Designing a small binder for a chalcone isomerase domain protein

Let's begin with a phenylalanine. It sits on a strand of our target, a chalcone isomerase domain-containing protein from Aliidiomarina, just after a loop carrying a methionine and a leucine, with arginines nearby. Our minibinder has 63 residues. Everything we say about structure and binding is computed, with nothing measured.

Here is the target: MTGLKMVAAALVFAGGLGAFPAYASQCTPEVTQELTKIGSTRLRVMLFRVYDAELMTDSGRYPEAEQVALRLDYLRSIKADTLVDTTEDEWEKLGYSIGDNERQWLSELRDMWPDVKSGDCLVAYHENGAGIRFYSADGELGKIASNAFATQFFAIWLDENSSYRRNRDELLGER

And here is the starting binder: QRYIPVEKLSETLPDDFDDEDAAAFLRRLAKKKGLTLEGDPLAVYLAAVAILKIDPTFFDYED

In silico complex, binder last:
């Protein structure tokens, strides 16, 4: 008798109605849930697995999209400082100069990005005109409100001169 | 006889090729050149990165 009323209420409350909201993680932010997957890839460095990545857009194409999301699911521990230093390094390899804008953006990333471990995610969500919002499993980390930043940040993965051309082609659904 | 960068191998690895497999492969390549890489897979990774700063072709392999 004692458990029937509460058990029935708990089952109805916890069960089929709220599966997505009750399971929702900021690794799948609400703003990305209607986006179309374009492609996915696994990044390796020196044969070691680093992360799985997935690219999504509203149009099913890139760069012809108003919304773009890149989800990284890490397969190893990486310090936040290393994530930021790698961002800078990849910009330099693409031929960007590290000027005042880049130094400011890197400082903002260093303030918002956490250390990651295996099983953690980072999501970069771009809406045209709004720069990028970043998410982890715990929620929104911060925002850089610059379209110039958004273009330059996604170039790390999606530019034809990306350090990892095979991974780029897989993210774009071209392999 | 030609030498291939180890990163080229990444293009053909199965999804379940894990860090123990990667470390074992790098230990084997280093041993052929007279260097023993010790420790767990993380230690092997860090050593490999340090070696590549000195000799970027150290892990190129014959096929």
């Amino acid at each position: 008798m004692t458990g029937l009323k509460m058990v029935a209420a708990a089952l109805v409350f916890a069960g089929g109605l709220g599966a997505f909201p009750a399971y929702a993680s900021q690794c799948t932010p609400e703003v990305t849930q209607e986006l179309t997957k374009i492609g996915s890839t696994r990044l390796r460095v020196m044969l070691f697995r680093v992360y799985d990545a997935e690219l999504m857009t509203d149009s099913g194409r890139y760069p012809e999209a108003e919304q773009v999301a890149l989800r990284l699911d890490y397969l190893r521990s990486i310090k936040a400082d290393t994530l930021v230093d790698t961002t800078e390094d990849e910009w330099e390899k693409l031929g960007y100069s590290i000027g005042d804008n880049e130094r400011q953006w890197l400082s903002e990333l260093r303030d918002m990005w956490p250390d990651v471990k295996s099983g953690d995610c980072l999501v970069a969500y771009h809406e045209n005109g709004a720069g990028i919002r970043f998410y982890s499993a715990d929620g929104e980390l911060g925002k850089i409100a610059s379209n110039a930043f958004a273009t330059q940040f996604f170039a790390i993965w999606l530019d034809e001169n990306s350090s990892y051309r095979r991974n780029r082609d897989e993210l774009l659904g071209e392999r | 006889q030609r030498y291939i960068p180890v990163e080229k191998l990444s293009e053909t690895l199965p999804d379940d090729f894990d860090d123990e497999d990667a470390a074992a492969f790098l230990r084997r390549l280093a041993k052929k050149k007279g260097l023993t890489l010790e420790g767990d897979p993380l230690a092997v990774y860090l050593a490999a990165v340090a070696i590549l700063k000195i000799d970027p072709t150290f892990f190129d392999y014959e096929d």

In the starting model, the binder's first helix meets the target's Met46 and Leu47, and the following loop runs past the target's Arg42 and Arg44. The second and third helices gather around that phenylalanine, Phe48. This binder is the current lead as we begin, and every replacement is made in the binder.

Design 1. We start with glycine in place of Phe17 and valine in place of Ala22. Predicted engagement of the target wanes sharply, and no reliable pose emerges. Phe17, in the loop, lies against the target's Arg44 and Leu47, and its backbone hydrogen-bonds to Arg44. Ala22, in the second helix, touches the target's Leu47 and Phe48. Glycine probably leaves a hollow while valine crowds a snug spot, and either could explain the loss.

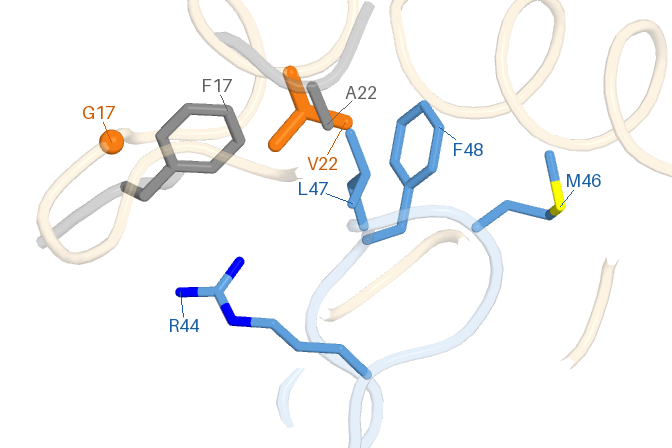
Gly17 and Val22 laid onto the lead's pose near target Arg44, Leu47 and Phe48, with old side chains gray, new ones orange and target residues blue. In every panel, a dashed line is a polar contact in that particular model; the text goes by what most predictions agree on, which may be fewer bonds.

Design 2. Next come glutamine in place of Glu7, tyrosine in place of Ala22 and methionine in place of Phe59. Against the current lead, predicted binding is judged far worse, with the placement uncertain. Glu7, in the first helix, touches the target's Val45 and hydrogen-bonds to the backbone of Met46, which Phe59 contacts from the binder's tail. Glutamine and methionine are fairly mild changes, so I suspect the big ring at position 22.

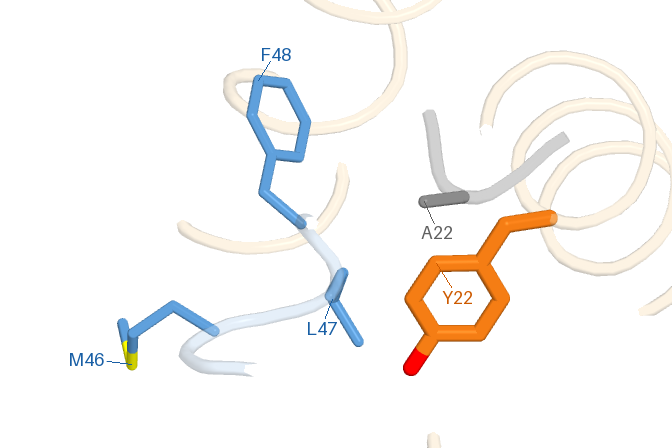
Tyrosine in place of Ala22, with target Met46, Leu47 and Phe48.

Design 3. Following isoleucine in place of Leu13 and leucine in place of Asp19, the complex is predicted to be much less stable. Leu13, in the loop, rests on the target's Arg44 and Leu47. Asp19, in the second helix, touches the target's Phe48 and forms a salt bridge with Arg76. Leucine cannot make that bridge, and isoleucine branches differently, but without a trustworthy pose we cannot divide the blame.

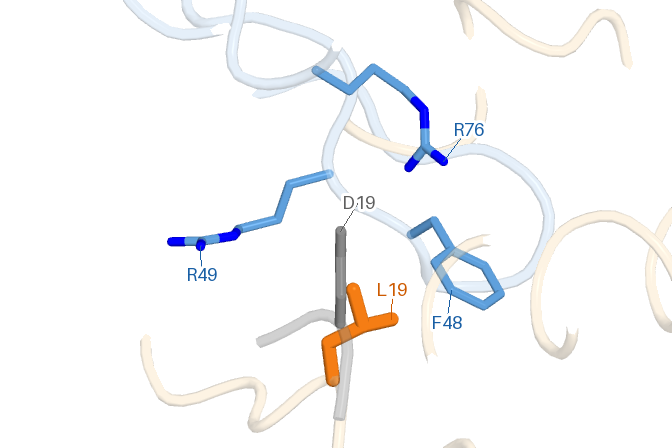
Leucine in place of Asp19, laid onto the lead's pose near target Phe48, Arg49 and Arg76.

Design 4. With valine in place of Phe25 and lysine in place of the binder's Ala48, modelled engagement falls steeply, leaving no clear pose. Phe25 reaches from the second helix to the target's Leu47, while Ala48, in the third helix, grazes the target's Met46. Valine may fall short of the leucine, and lysine may bring charge into greasy surroundings.

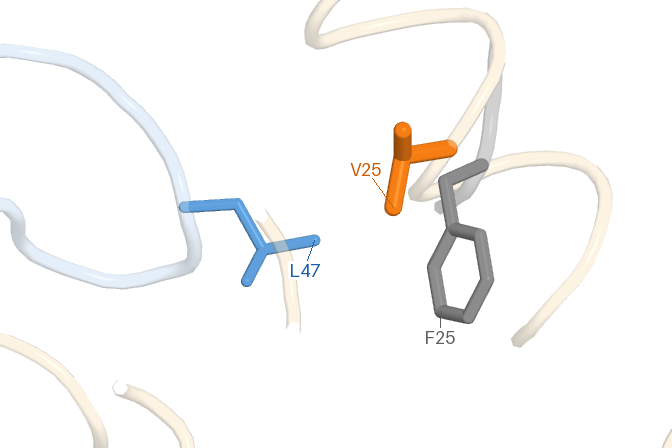
Valine in place of Phe25, laid onto the lead's pose beside target Leu47.

Design 5. Now take tyrosine in place of Glu7 and glutamate in place of Leu13. Compared with the current lead, computed binding is far poorer, and the arrangement is unresolved. Tyrosine may not reproduce Glu7's hydrogen bond to the target backbone. Glutamate might seem a good partner for the target's Arg44, but Leu13 also covers the target's Leu47, where a charge is probably unwelcome.

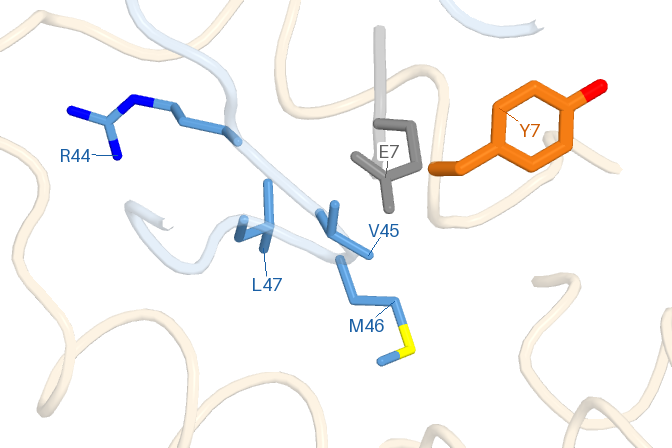
Tyrosine in place of Glu7, with target Arg44, Val45, Met46 and Leu47.

Design 6. Following threonine in place of Asp18, tyrosine in place of Ala23 and glutamate in place of Leu26, the modelled complex is far less stable and has no dependable geometry. Asp18, in the loop, only brushes the target's Arg49. In the second helix, Ala23 touches the target's Phe48, and Leu26 touches both Met46 and Phe48. Extra bulk and a buried charge are both plausible culprits.

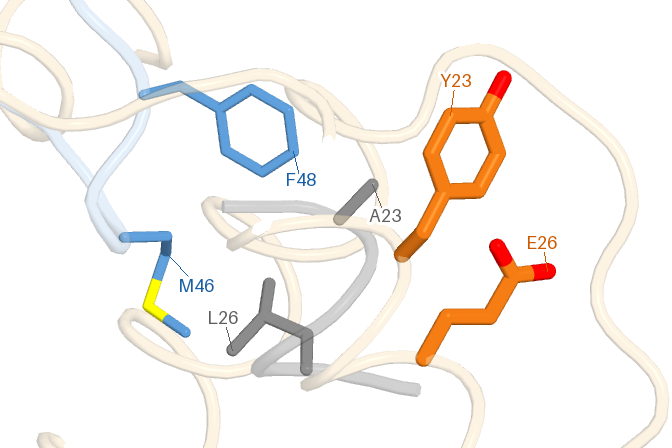
Glu26 and Tyr23 laid onto the lead's pose near target Met46 and Phe48.

Design 7. With tyrosine in place of Asp18 and valine in place of Leu52, predicted engagement drops heavily, and the binder finds no convincing position. The loop loses an acid near the target's Arg49, and the third helix loses a leucine that touches the target's Met46. These modest contacts do not explain so large a fall.

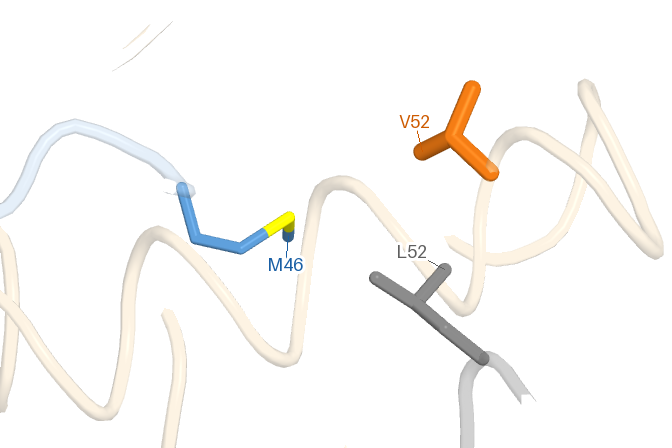
Valine in place of Leu52, laid onto the lead's pose beside target Met46.

Design 8. We try valine in place of Phe25 again, now with leucine in place of the binder's Ala48. Predicted binding is judged far below the current lead's, with no secure pose. Position 48 stays uncharged this time, so charge cannot be the common cause. Both designs remove a ring from the target's Leu47 and add bulk near its Met46, and either may matter.

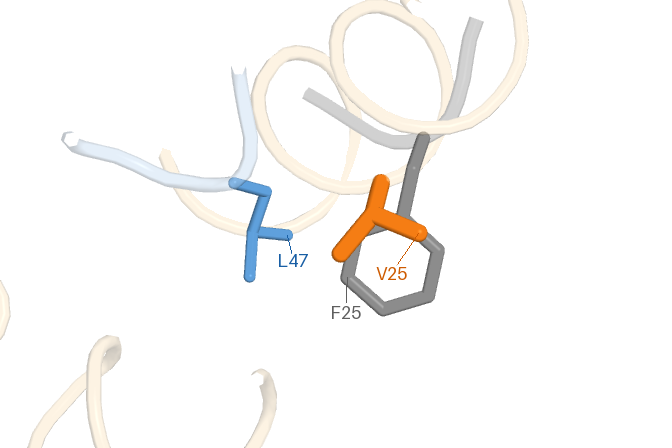
Valine in place of Phe25, with target Leu47.

Design 9. Following glycine in place of Ser10, phenylalanine in place of Leu13 and asparagine in place of Asp15, computed stability is much lower, and the pose is doubtful. Ser10, in the first helix, touches the target's Arg44, as Leu13 does. Asp15, in the loop, hydrogen-bonds through its backbone to the target's Arg42. Asparagine could keep that bond, but loses a charge that suits the arginines. Glycine may also loosen the helix, and phenylalanine may crowd the loop.

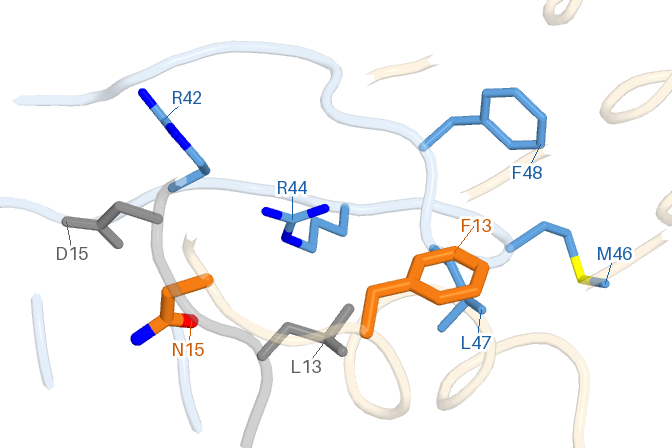
Asn15 and Phe13 laid onto the lead's pose near target Arg42, Arg44 and Leu47.

Design 10. With alanine in place of Leu26 and glutamine in place of the binder's Val44, engagement is predicted to weaken greatly, and no firm placement remains. Alanine probably cannot span the target's Met46 and Phe48 as leucine does. Val44, in the third helix, lightly touches that same Phe48, so glutamine would put a polar group by the ring.

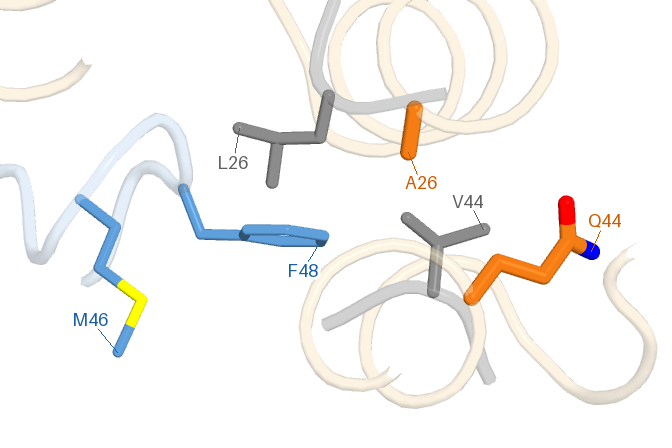
Alanine in place of Leu26 and glutamine in place of Val44, with target Met46 and Phe48.

Design 11. In the binder's third helix, we put alanine in place of Pro41, aspartate in place of Leu42 and phenylalanine in place of Tyr45. Against the current lead, predicted binding is judged better. Ala41 skims the target's Phe48, just as proline does. Where leucine hardly reaches the target's Arg76, aspartate forms a salt bridge. Phe45 keeps tyrosine's contacts with the target's Val45 and Phe48 and adds one with Arg76. Charge pairing and closer packing may both contribute. This becomes the current lead, and all three replacements carry forward.

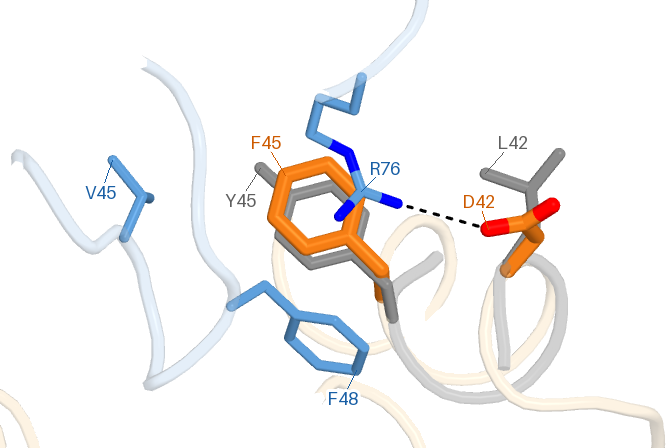
Phenylalanine in place of Tyr45 and aspartate in place of Leu42, with target Val45, Phe48 and Arg76.

Design 12. Following tryptophan in place of Ser10 and leucine in place of Ala22, the complex is expected to be far less stable, and its pose is undetermined. Both enlarge small residues that already touch the target, at Arg44 and at Leu47 and Phe48 respectively. Every larger residue so far at position 22 accompanies a steep loss, suggesting little room, though none is tested alone.

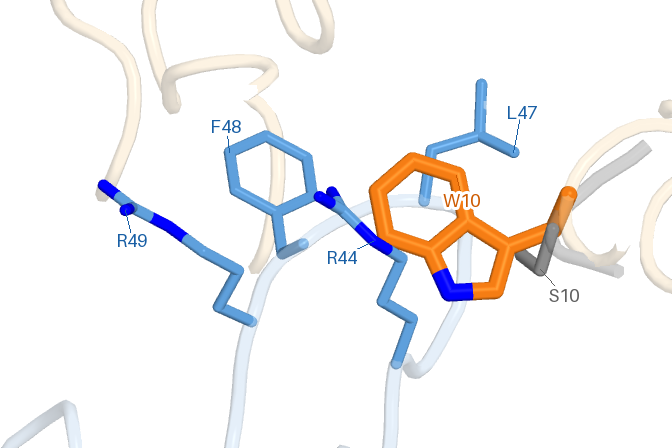
Tryptophan in place of Ser10, laid onto the lead's pose near target Arg44, Leu47, Phe48 and Arg49.

Design 13. With isoleucine in place of Glu7, aspartate in place of Phe17 and glutamate in place of Phe45, modelled engagement wanes sharply, without a credible pose. In the current lead, Glu7 only grazes the target's Met46, so the rings seem the bigger loss. Each lies against a target arginine, but also covers hydrophobic residues, which an acid would serve poorly.

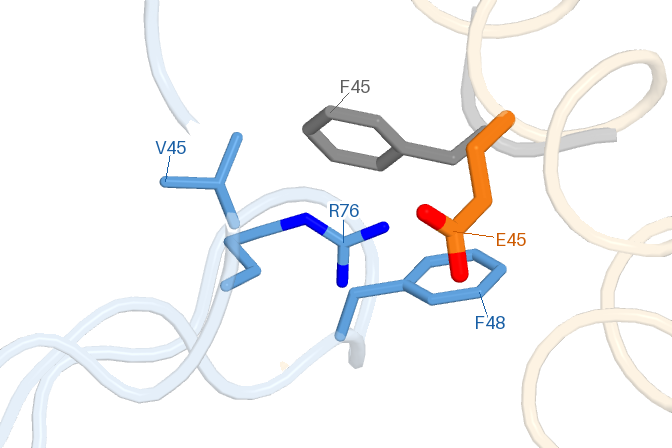
Glutamate in place of Phe45, laid onto the lead's pose near target Val45, Phe48 and Arg76.

Design 14. Here we have leucine in place of Asp42, tyrosine in place of Phe45 and tyrosine in place of Asp60. Computed binding is judged far worse than the current lead's, with the pose in doubt. The first two restore starting residues, removing the acid that pairs with the target's Arg76 and returning a hydroxyl to the ring. That fits our reading of design 11, although Asp60, a tail residue with no steady target contact, could matter too.

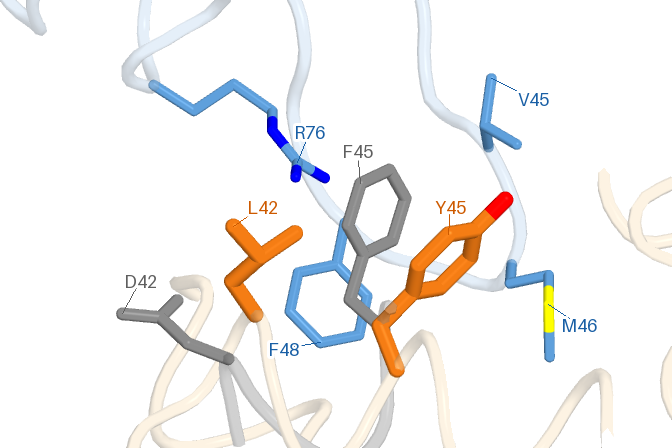
Tyrosine in place of Phe45 and leucine in place of Asp42, with target Val45, Met46, Phe48 and Arg76.

Design 15. Following phenylalanine in place of Leu26 and asparagine in place of Asp42, the predicted complex is less stable. Phe26 keeps the target's Met46 and Phe48 and adds Leu47, while Asn42 trades the salt bridge with Arg76 for a hydrogen bond. In the binder's first helix, Val6 loses the target's Met46 and Glu11 loses Arg166. The ring may be nudging that helix away, and the neutral amide probably holds arginine less firmly.

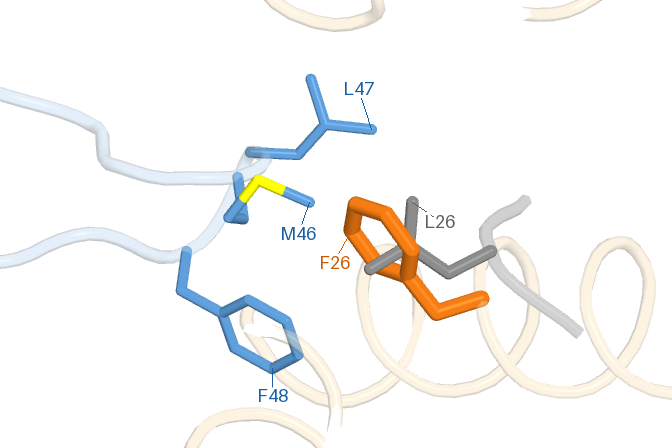
Phenylalanine in place of Leu26, with target Met46, Leu47 and Phe48.

Design 16. With glutamate in place of the binder's Leu46 and glycine in place of Leu52, both in the third helix, predicted engagement intensifies. Position 46 has no steady target contact before or after, and glycine gives up leucine's contact with the target's Met46. The contacts at these positions do not explain the gain, though the helix may settle differently. This becomes the current lead.

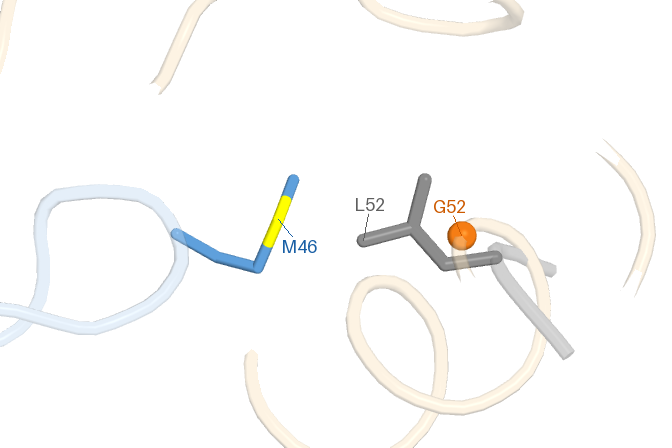
Glycine in place of Leu52, with target Met46.

Design 16 is our overall best, carrying Ala41, Asp42, Phe45, Glu46 and Gly52. Its modelled interface is confident, and it is predicted to bind far better than the start. That model also shows the binder's Lys53 forming a salt bridge with the target's Asp89.

Here is its sequence: QRYIPVEKLSETLPDDFDDEDAAAFLRRLAKKKGLTLEGDADAVFEAAVAIGKIDPTFFDYED

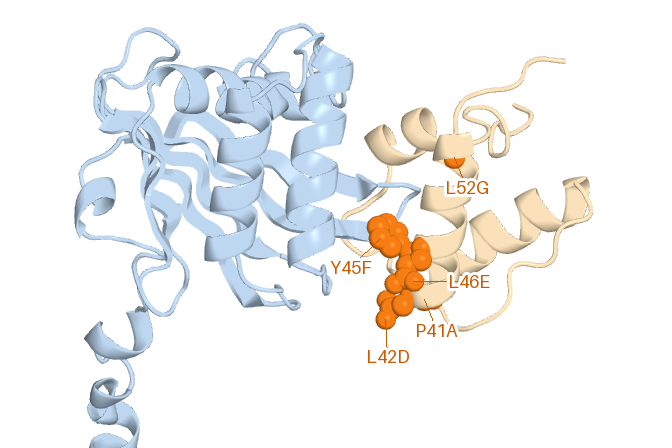
The final complex, with the target pale blue, the binder pale orange and side chains that differ from the start as orange spheres.

So what does this target want? Since the replacements always come in groups, single positions remain inferences. The predictions favor a close hydrophobic cover over the target's Met46, Leu47 and Phe48. The binder supplies it with aliphatic Val6, Leu9, Leu13 and Leu26, aromatic Phe25, Phe45 and Phe59, and a small Ala22. Around the edge, they favor acids at binder positions 19 and 42 facing the target's Arg76, and an unchanged loop, with Phe17 against Arg44 and backbone hydrogen bonds to the target's Arg42, Arg44 and Arg49. They disfavor enlarging the binder's alanines at 22, 23 and 48, shrinking its rings at 17 and 25, neutralizing the acids facing Arg76, and putting charge on the hydrophobic cover, even with an arginine next door.